# Designing a minibinder against Regulator of nucleoside diphosphate kinase

The target is Regulator of nucleoside diphosphate kinase, from Gammaproteobacteria.

Target sequence: MQDLTHIPIFVKQSDFQVLSEFLKRNRSEAALDLQSEIDRADIVADSDYKNDFVCIDSTVTFIDLDSSAQTRVMLVMPWQANVTQLKISVLSPIGCALLGLQQGSEIEWPLLNGKVRRLSVLGIEIPDTSNQRSRVASVS

Starting binder sequence: SYAEALPEFHKFMERIRGVKSIKEFAKENVKHFRELLKRGFTEEEIEDLLEFLRMIMVREDFEEFMRNYRKNLQ

Here is the predicted structure of the unmutated complex.
């Protein structure tokens, strides 16, 4: 998590508004961490967004650079979370870490055993209500 | 690694239809997680899967899941 302060992050203006309103009412430790992240973000107007950083409702593929394992999740607001469909709350540790990252960004992920994994954002897909996909895509 | 455990985790997730909250997921999946153990996953594979759950669950929900998981191991 410490290396995230050196990685630029971007937040769409509409996402910033929704998140800011949510965070006024939700002051958990995870919410405070998320607030800190969006406070340092560069805000991007929705009309300028080019599918080049992770947003709310993005489907993100990230890769463990050490094992080559790939994971595909959809980043959502907390009330939309559904673990069985890999719809991951922005308040989860990975959700908070992924929000605002550009494709190709690398982050370090500390494990409970003290080891550190290196993760990279491999791909970002935005939602399209006419093209909703199956709930889970597995990769390995 | 958790990548190798994901097919079985995906199978459990598909069987737990209608689970809409992480709190409910934590309570229900302790039973199914124990069934995963009976299928011969190594301790390392289980640790990888637990790390994956820690990554994707809100912290409080994961902590509740772990309390239930540990209780059912004893």
């Amino acid at each position: 998590m410490q290396d995230l302060t050196h990685i630029p992050i971007f937040v769409k203006q509409s996402d910033f508004q929704v998140l800011s309103e949510f965070l006024k009412r939700n002051r958990s430790e995870a919410a405070l961490d998320l607030q800190s992240e969006i406070d340092r973000a560069d805000i991007v107007a929705d009309s300028d967004y080019k599918n080049d950083f992770v947003c709310i409702d993005s489907t993100v593929t990230f890769i463990d650079l050490d094992s080559s394992a790939q994971t595909r999740v959809m980043l959502v607001m907390p009330w939309q979370a559904n673990v069985t469909q890999l719809k991951i709350s922005v308040l989860s540790p990975i959700g908070c870490a992924l929000l605002g990252l550009q494709q190709g960004s690398e982050i370090e992920w500390p494990l409970l055993n003290g080891k550190v994994r290196r993760l990279s954002v491999l791909g970002i897909e935005i939602p399209d209500t006419s093209n909703q996909r199956s709930r889970v895509a597995s990769v390995s | 690694s958790y990548a190798e455990a994901l097919p079985e985790f995906h199978k459990f997730m598909e069987r737990i239809r209608g689970v809409k909250s992480i709190k409910e997921f934590a309570k229900e999946n302790v039973k199914h997680f124990r069934e995963l153990l009976k299928r011969g996953f190594t301790e390392e594979e289980i640790e990888d899967l637990l790390e994956f759950l820690r990554m994707i669950m809100v912290r409080e929900d994961f902590e509740e899941f772990m309390r239930n998981y540990r209780k059912n191991l004893q």

All structures and outcomes here are computed predictions, and none has been measured.

## Variant 1

Problem: H10L with I56M is predicted to impair recognition relative to the starting design. True?

Solution: True, predicted recognition is impaired. In the starting design, which remains the current lead, His10 of helix 1 has no steady contact, while Ile56 of helix 3 rests on target Val83, Ile88 and Ile94. Flexible methionine may fit this greasy patch less well than branched isoleucine, but the variant cannot be placed reliably.

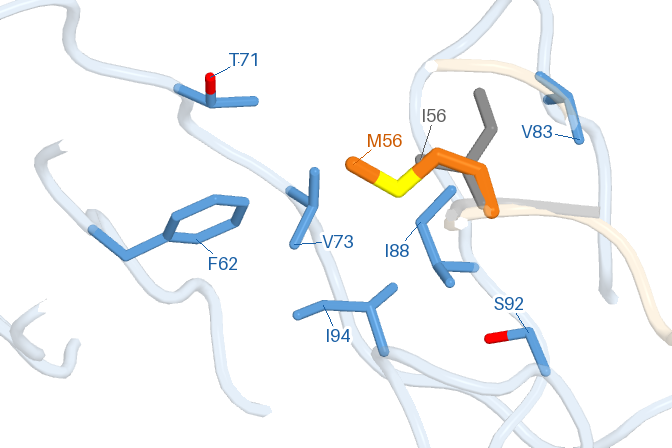
I56M (old side chain gray, new orange) with target residues in blue, including Val83, Ile88 and Ile94. Dashes in these pictures mark polar contacts in a single prediction; a bond that most other predictions lack is treated as absent in the text.

## Variant 2

Problem: Do A3G, D48W and M55Q together leave predicted binding better or worse?

Solution: Much worse, and no dependable pose emerges. In the current lead, Ala3 of helix 1 touches target Ala69. On helix 3, Asp48 forms a salt bridge with target Arg117, and Met55 nestles against target Phe62, Ile94 and Trp109. Removing a methyl group, losing a charge and putting an amide in a hydrophobic site could each contribute.

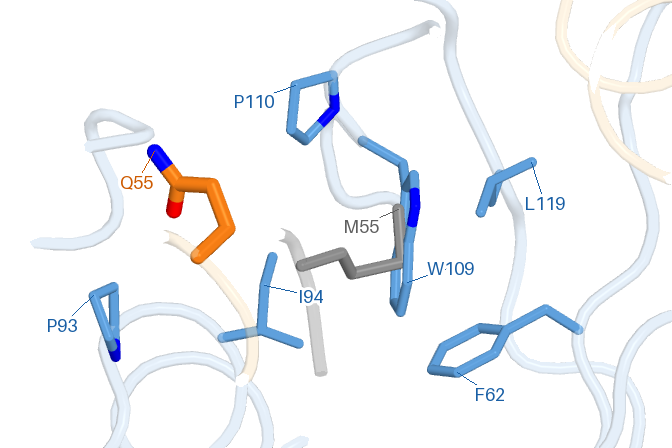
M55Q with target Phe62, Ile94 and Trp109.

## Variant 3

Problem: Would you keep or drop a variant with K20I, I22Y and R54H?

Solution: Drop it; predicted binding suffers. Binder Lys20 (loop) and Ile22 (helix 2) have no steady target contact. Arg54, on helix 3, hydrogen-bonds to the backbone of target Pro110 and lies against target Leu112. Histidine may be too short to do the same, though the variant's placement is uncertain.

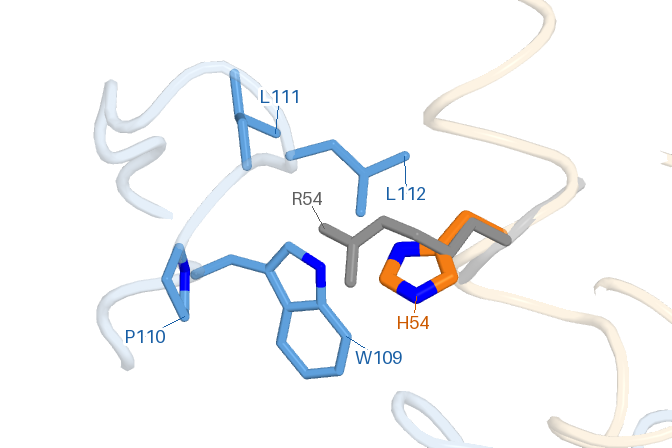
R54H with target Pro110 and Leu112.

## Variant 4

Problem: Label the combination of V19I, E51I and R54Y as a predicted gain, loss or neutral.

Solution: A large loss, with no trustworthy pose. Binder Val19 is a loop residue without steady contact. Glu51, on helix 3, leans on target Leu111 and Leu112 and hydrogen-bonds to the latter's backbone. Isoleucine's side chain cannot form such a bond, and tyrosine may not reproduce the one from binder Arg54 to target Pro110.

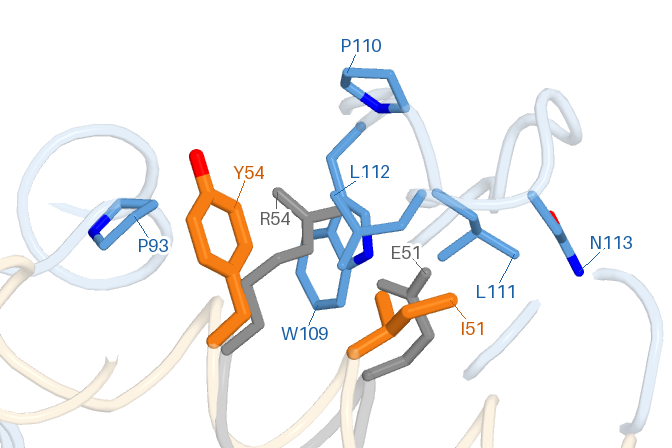
E51I and R54Y with target Pro110, Leu111 and Leu112.

## Variant 5

Problem: Is it correct that E4P with F25L outperforms the current lead in predicted binding?

Solution: Correct, by a wide margin, and this becomes the current lead. Binder position 4, early in helix 1, has no steady contact before or after. On helix 2, Leu25 grazes target Val83 and Thr84, where phenylalanine had no lasting contact. Binder Ile16 gains packing on target Thr84, while binder Ala3 leaves target Ala69. These modest changes hardly explain the gain; the helices may settle differently.

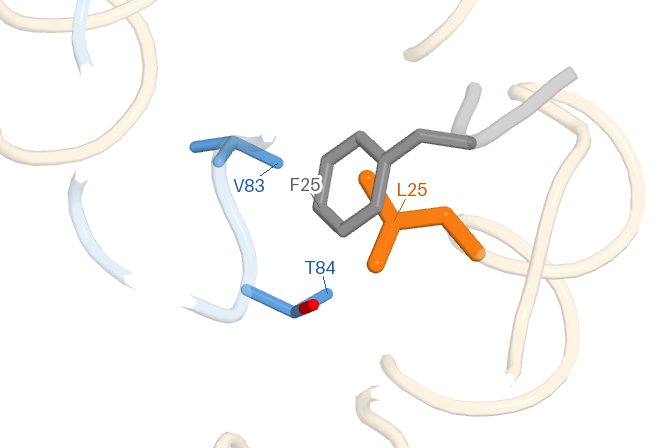
F25L with target Val83 and Thr84.

## Variant 6

Problem: If L6A, E14M and I16L were made in helix 1, would predicted binding suffer?

Solution: Yes, it would. The binder loses the light contacts of Leu6 with target Gln70 and Thr71, and of Glu14 with target Thr84. Leu16 sits on target Thr84 as isoleucine did. Peripheral contacts may add up, or shrinking Leu6 may loosen the binder's own packing.

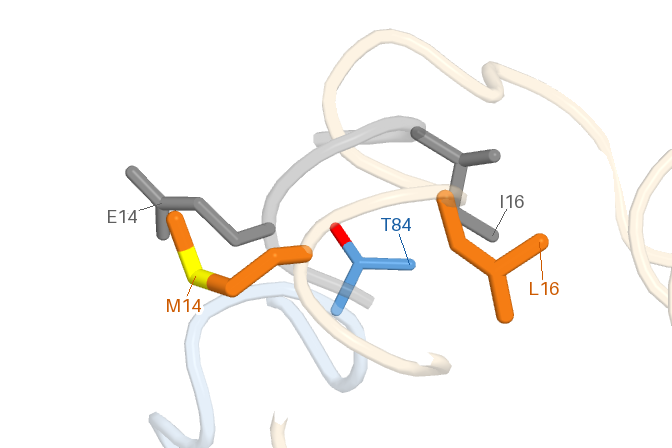
I16L and E14M with target Thr84.

## Variant 7

Problem: E51F with M57Y is expected to impair recognition. True?

Solution: True, predicted recognition is severely impaired, leaving no clear pose. In the current lead, Glu51 bonds to the backbone of target Leu112, and Met57, in the loop after helix 3, rests on target Val83. Phenylalanine offers no hydrogen-bonding side chain, and either aromatic ring could crowd the interface.

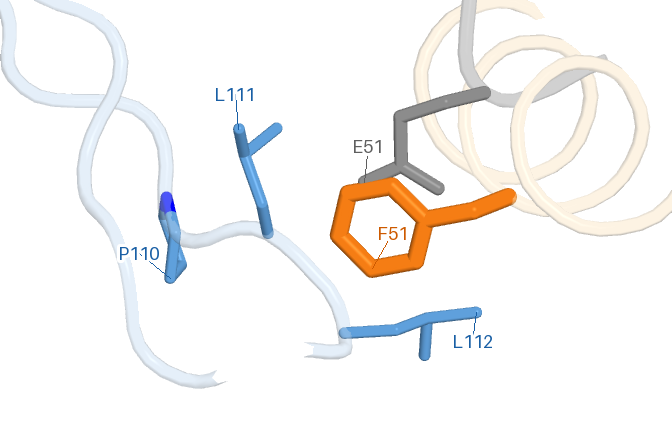
E51F with target Leu111 and Leu112.

## Variant 8

Problem: Do D48T and E51H, both in helix 3, make modelled binding better or worse?

Solution: Far worse. Neutral Thr48 only brushes target Arg117, giving up the salt bridge. His51 keeps target Leu111 but loses both the packing and the hydrogen bond at target Leu112. Binder Met55 also leaves target Phe62. The lost interactions probably outweigh a new contact between binder Leu6 and target Ala69.

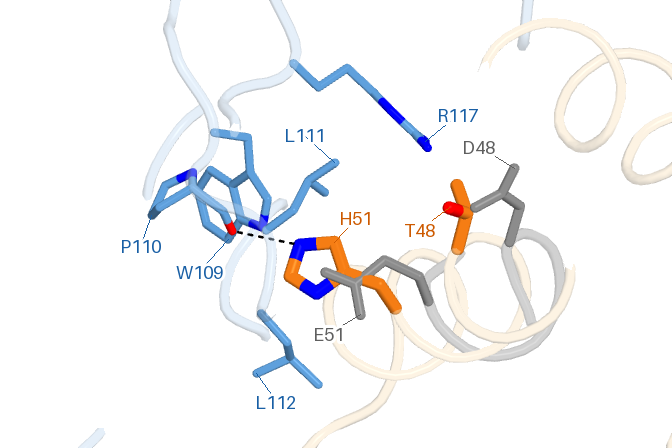
E51H and D48T with target Leu111, Leu112 and Arg117.

## Variant 9

Problem: Keep or drop the loop substitutions R17L and M57T?

Solution: Drop them; expected binding declines. Binder Leu17 lacks arginine's glancing contacts with target Asn82, Thr84 and Gln85. The shorter Thr57 leaves target Val83 and merely skims target Ser92 and Pro93. New contacts appear, including a salt bridge from binder Arg59 to target Asp33, but binder Met13 and Ile16 come off target Thr84, and binder Ile56 off target Ile94. That lost packing may matter more.

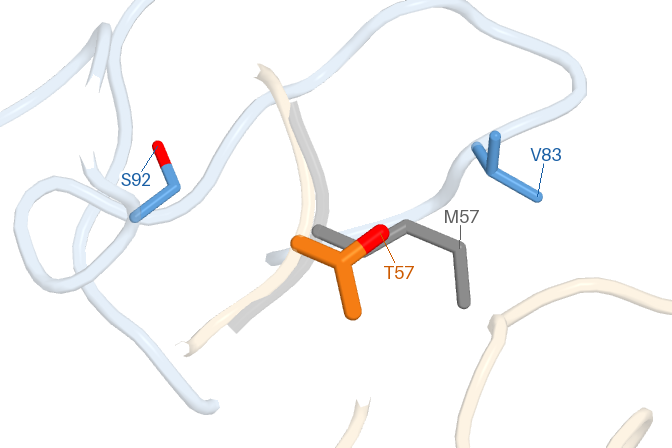
M57T with target Val83 and Ser92.

## Variant 10

Problem: Are P7K, H10L and R39K together a predicted gain, loss or neutral?

Solution: A gain, and all are carried into the current lead. Leu10 packs against target Leu86, a hydrophobic partner that histidine only grazed. Binder positions 7 (helix 1) and 39 (helix 2) still lack steady contact, although removing proline may steady helix 1. Binder Tyr2 and Ala3 now meet target Ala69, and the backbone of binder Arg17 bonds to target Thr84. H10L also appeared in Variant 1, so its companions or background evidently matter.

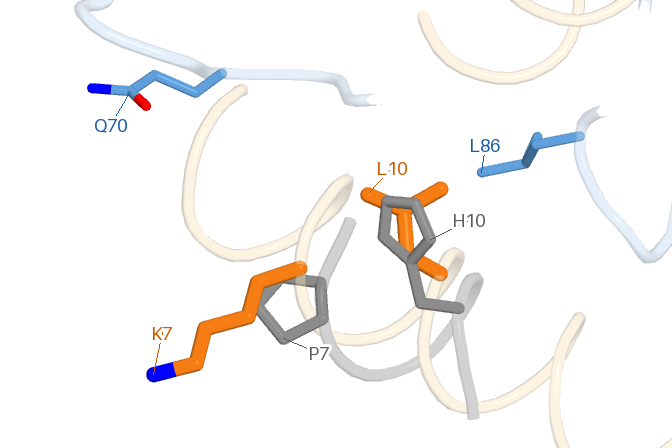
H10L and P7K with target Gln70 and Leu86.

## Variant 11

Problem: Is it correct that L10F with R54K is predicted to outperform the current lead?

Solution: Incorrect; it underperforms badly. Binder Phe10 keeps target Leu86 and adds target Thr84. Lys54, however, loses the bond to target Pro110 and sits only loosely near target Pro93 and Leu112. The salt bridge from binder Glu44 to target Lys115 also disappears. Positive charge alone may not replace arginine's reach and hydrogen-bonding geometry, though Phe10 could share the blame.

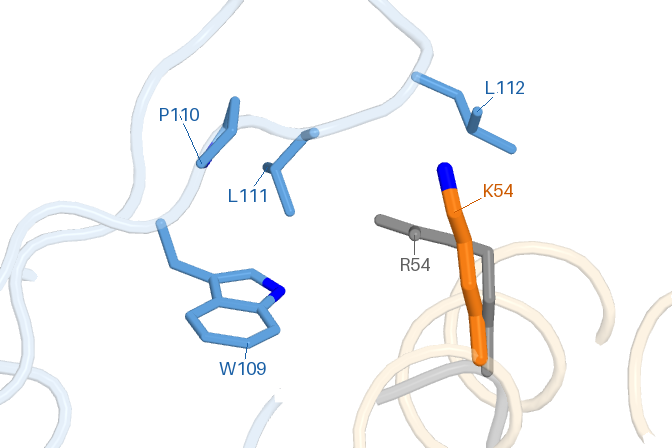
R54K with target Pro110 and Leu112.

## Variant 12

Problem: Would computed binding suffer with L10V, R17Q and L53E?

Solution: Yes, heavily. The binder loses Leu10's packing on target Leu86, Arg17's backbone bond to target Thr84, and the faint contact of Leu53, on helix 3, with target Val83. The pose shifts, pulling binder Tyr2 and Ala3 from their partners. Valine may be too short, and a charge at position 53 may disturb hydrophobic packing.

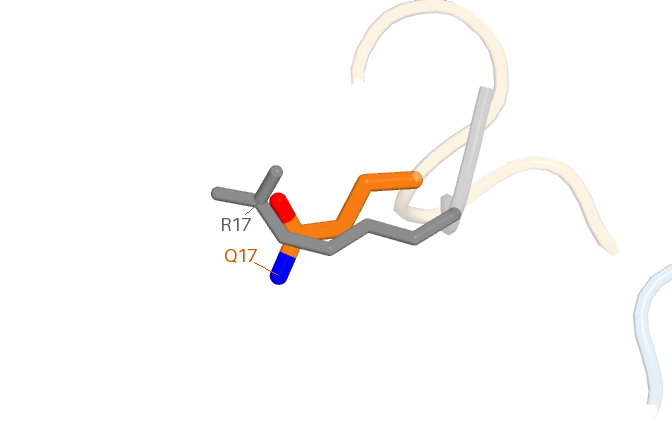
R17Q, with the old binder laid onto the new pose and no target residue near enough to draw.

## Variant 13

Problem: A3G with E44K would impair predicted recognition. True?

Solution: True, and greatly. Binder Gly3 no longer touches target Ala69. On helix 3, Glu44 formed a salt bridge with target Lys115, whereas Lys44 puts a positive charge near target Arg117. Exchanging attraction for repulsion is a likely cause, and glycine may also loosen helix 1.

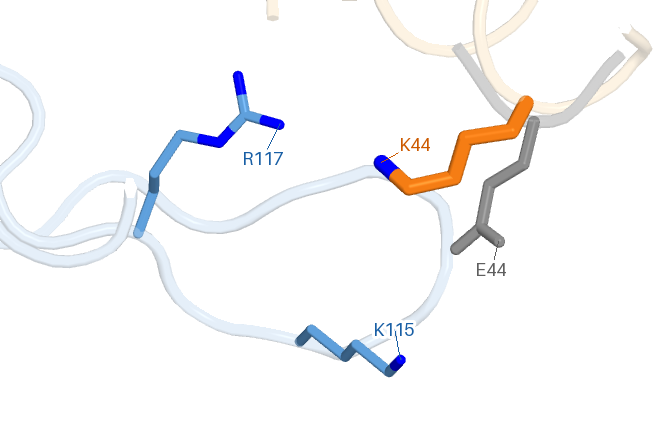
E44K with target Lys115 and Arg117.

## Variant 14

Problem: With Y2H, R17E and R54S, is predicted binding better or worse?

Solution: Considerably worse. His2, at the start of helix 1, loses tyrosine's packing on target Ala69 and Arg117. Binder Glu17 lacks the bond to target Thr84, and Ser54 touches target Leu112 without bonding to target Pro110. Binder Ala3, Met13 and Ile16 also shed contacts, suggesting that helix 1 loosens along its length.

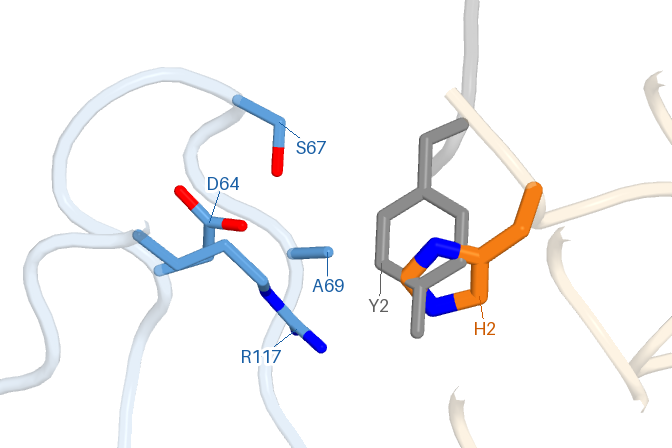
Y2H with target Ala69 and Arg117.

## Variant 15

Problem: Would you keep or drop E44I with M57Q?

Solution: Drop it; predicted binding falls sharply, and the binder finds no convincing position. Isoleucine cannot replace the salt bridge from binder Glu44 to target Lys115. Glutamine approaches binder Met57 in length, but its polar tip probably suits target Val83 less well.

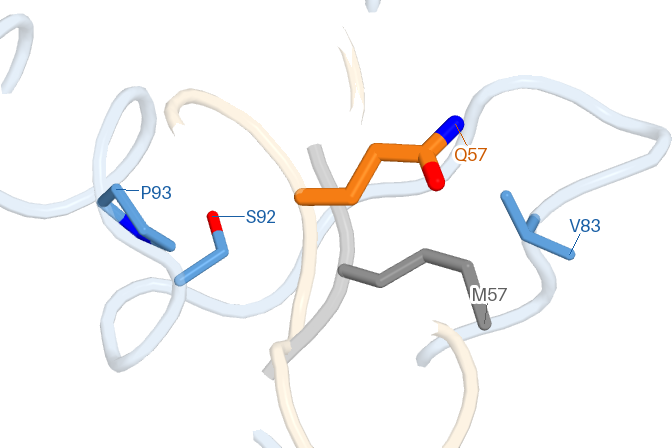
M57Q, laid onto the earlier design's pose, with target Val83, Ser92 and Pro93.

## Variant 16

Problem: Label L10Q with E51S as a predicted gain, loss or neutral.

Solution: About neutral, so the current lead stays. Binder Gln10 only lightly touches target Gln70, Thr71 and Leu86. Ser51 preserves glutamate's packing on target Leu111 and Leu112 and its bond to the Leu112 backbone. This suggests that the bond matters more than the charge, and that firm packing at binder position 10 is not essential.

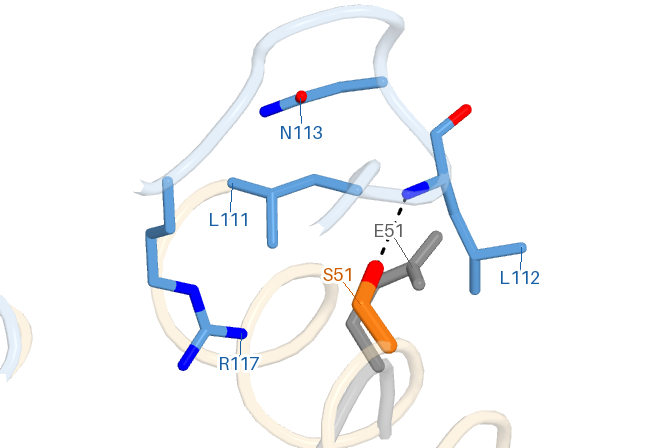
E51S with target Leu111 and Leu112.

## Variant 17

Problem: Is it correct that E44D with M55K beats the current lead in modelled binding?

Solution: Incorrect; it falls far behind. Binder Asp44 keeps its charge but loses the bridge to target Lys115, perhaps for lack of reach, and just brushes target Asn113. Lys55 retains its backbone bond to target Ile94 and its contact with target Trp109, but loses packing on Ile94; its charge probably suits this hydrophobic site poorly. Binder Glu51 also loses its bond to target Leu112, amid other rearranged contacts.

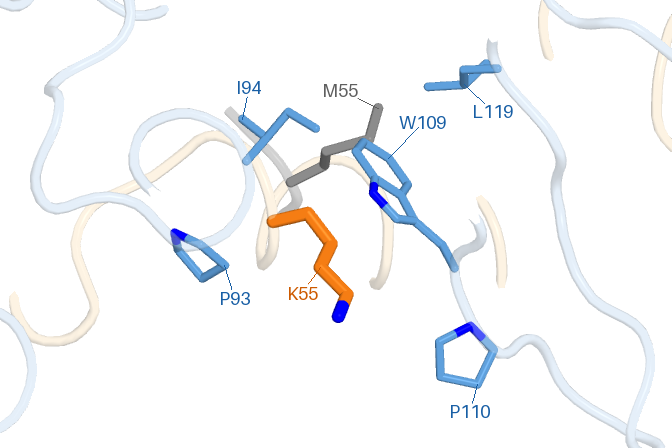
M55K with target Ile94 and Trp109.

## What this target wants from a binder

The best design is Variant 10, carrying E4P, P7K, H10L, F25L and R39K. Its interface is confidently modelled, and its predicted binding is far better than the starting design's.

Final sequence: SYAPALKEFLKFMERIRGVKSIKELAKENVKHFRELLKKGFTEEEIEDLLEFLRMIMVREDFEEFMRNYRKNLQ

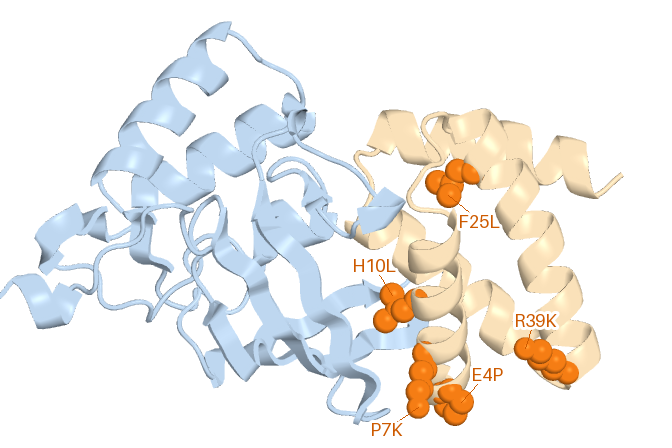
The final complex, with the target pale blue, the binder pale orange and side chains that differ from the start as orange spheres.

Substitutions always came in groups, so preferences at single positions are inferences. The predictions favor a hydrophobic center on helix 3 and the following loop. Binder Phe52 covers target Thr71 and Leu86, Met55 covers target Ile94 and Trp109, Ile56 and Met57 share target Val83, and Val58 meets target Leu91.

Around that center, they favor acids at binder positions 44 and 48, facing target Lys115 and Arg117, with glutamate preferred at 44. Binder Arg54 and either glutamate or serine at 51 bond to the target backbone at Pro110 and Leu112, respectively. Binder Arg59 pairs with target Glu29, though it was never varied.

Helix 1 supplies further packing: Tyr2 and Ala3 on target Ala69, Leu10 on target Leu86, and Met13 and Ile16 on target Thr84, which binder Arg17 also bonds to.

The predictions disfavor polar replacements for binder Met55 or Met57, rings or isoleucine at 51, glycine at 3, replacing Arg17 or Arg54, and losing either acid's salt bridge. They favor preserving the helix 3 contacts while adjusting helices 1 and 2, where all the retained substitutions lie.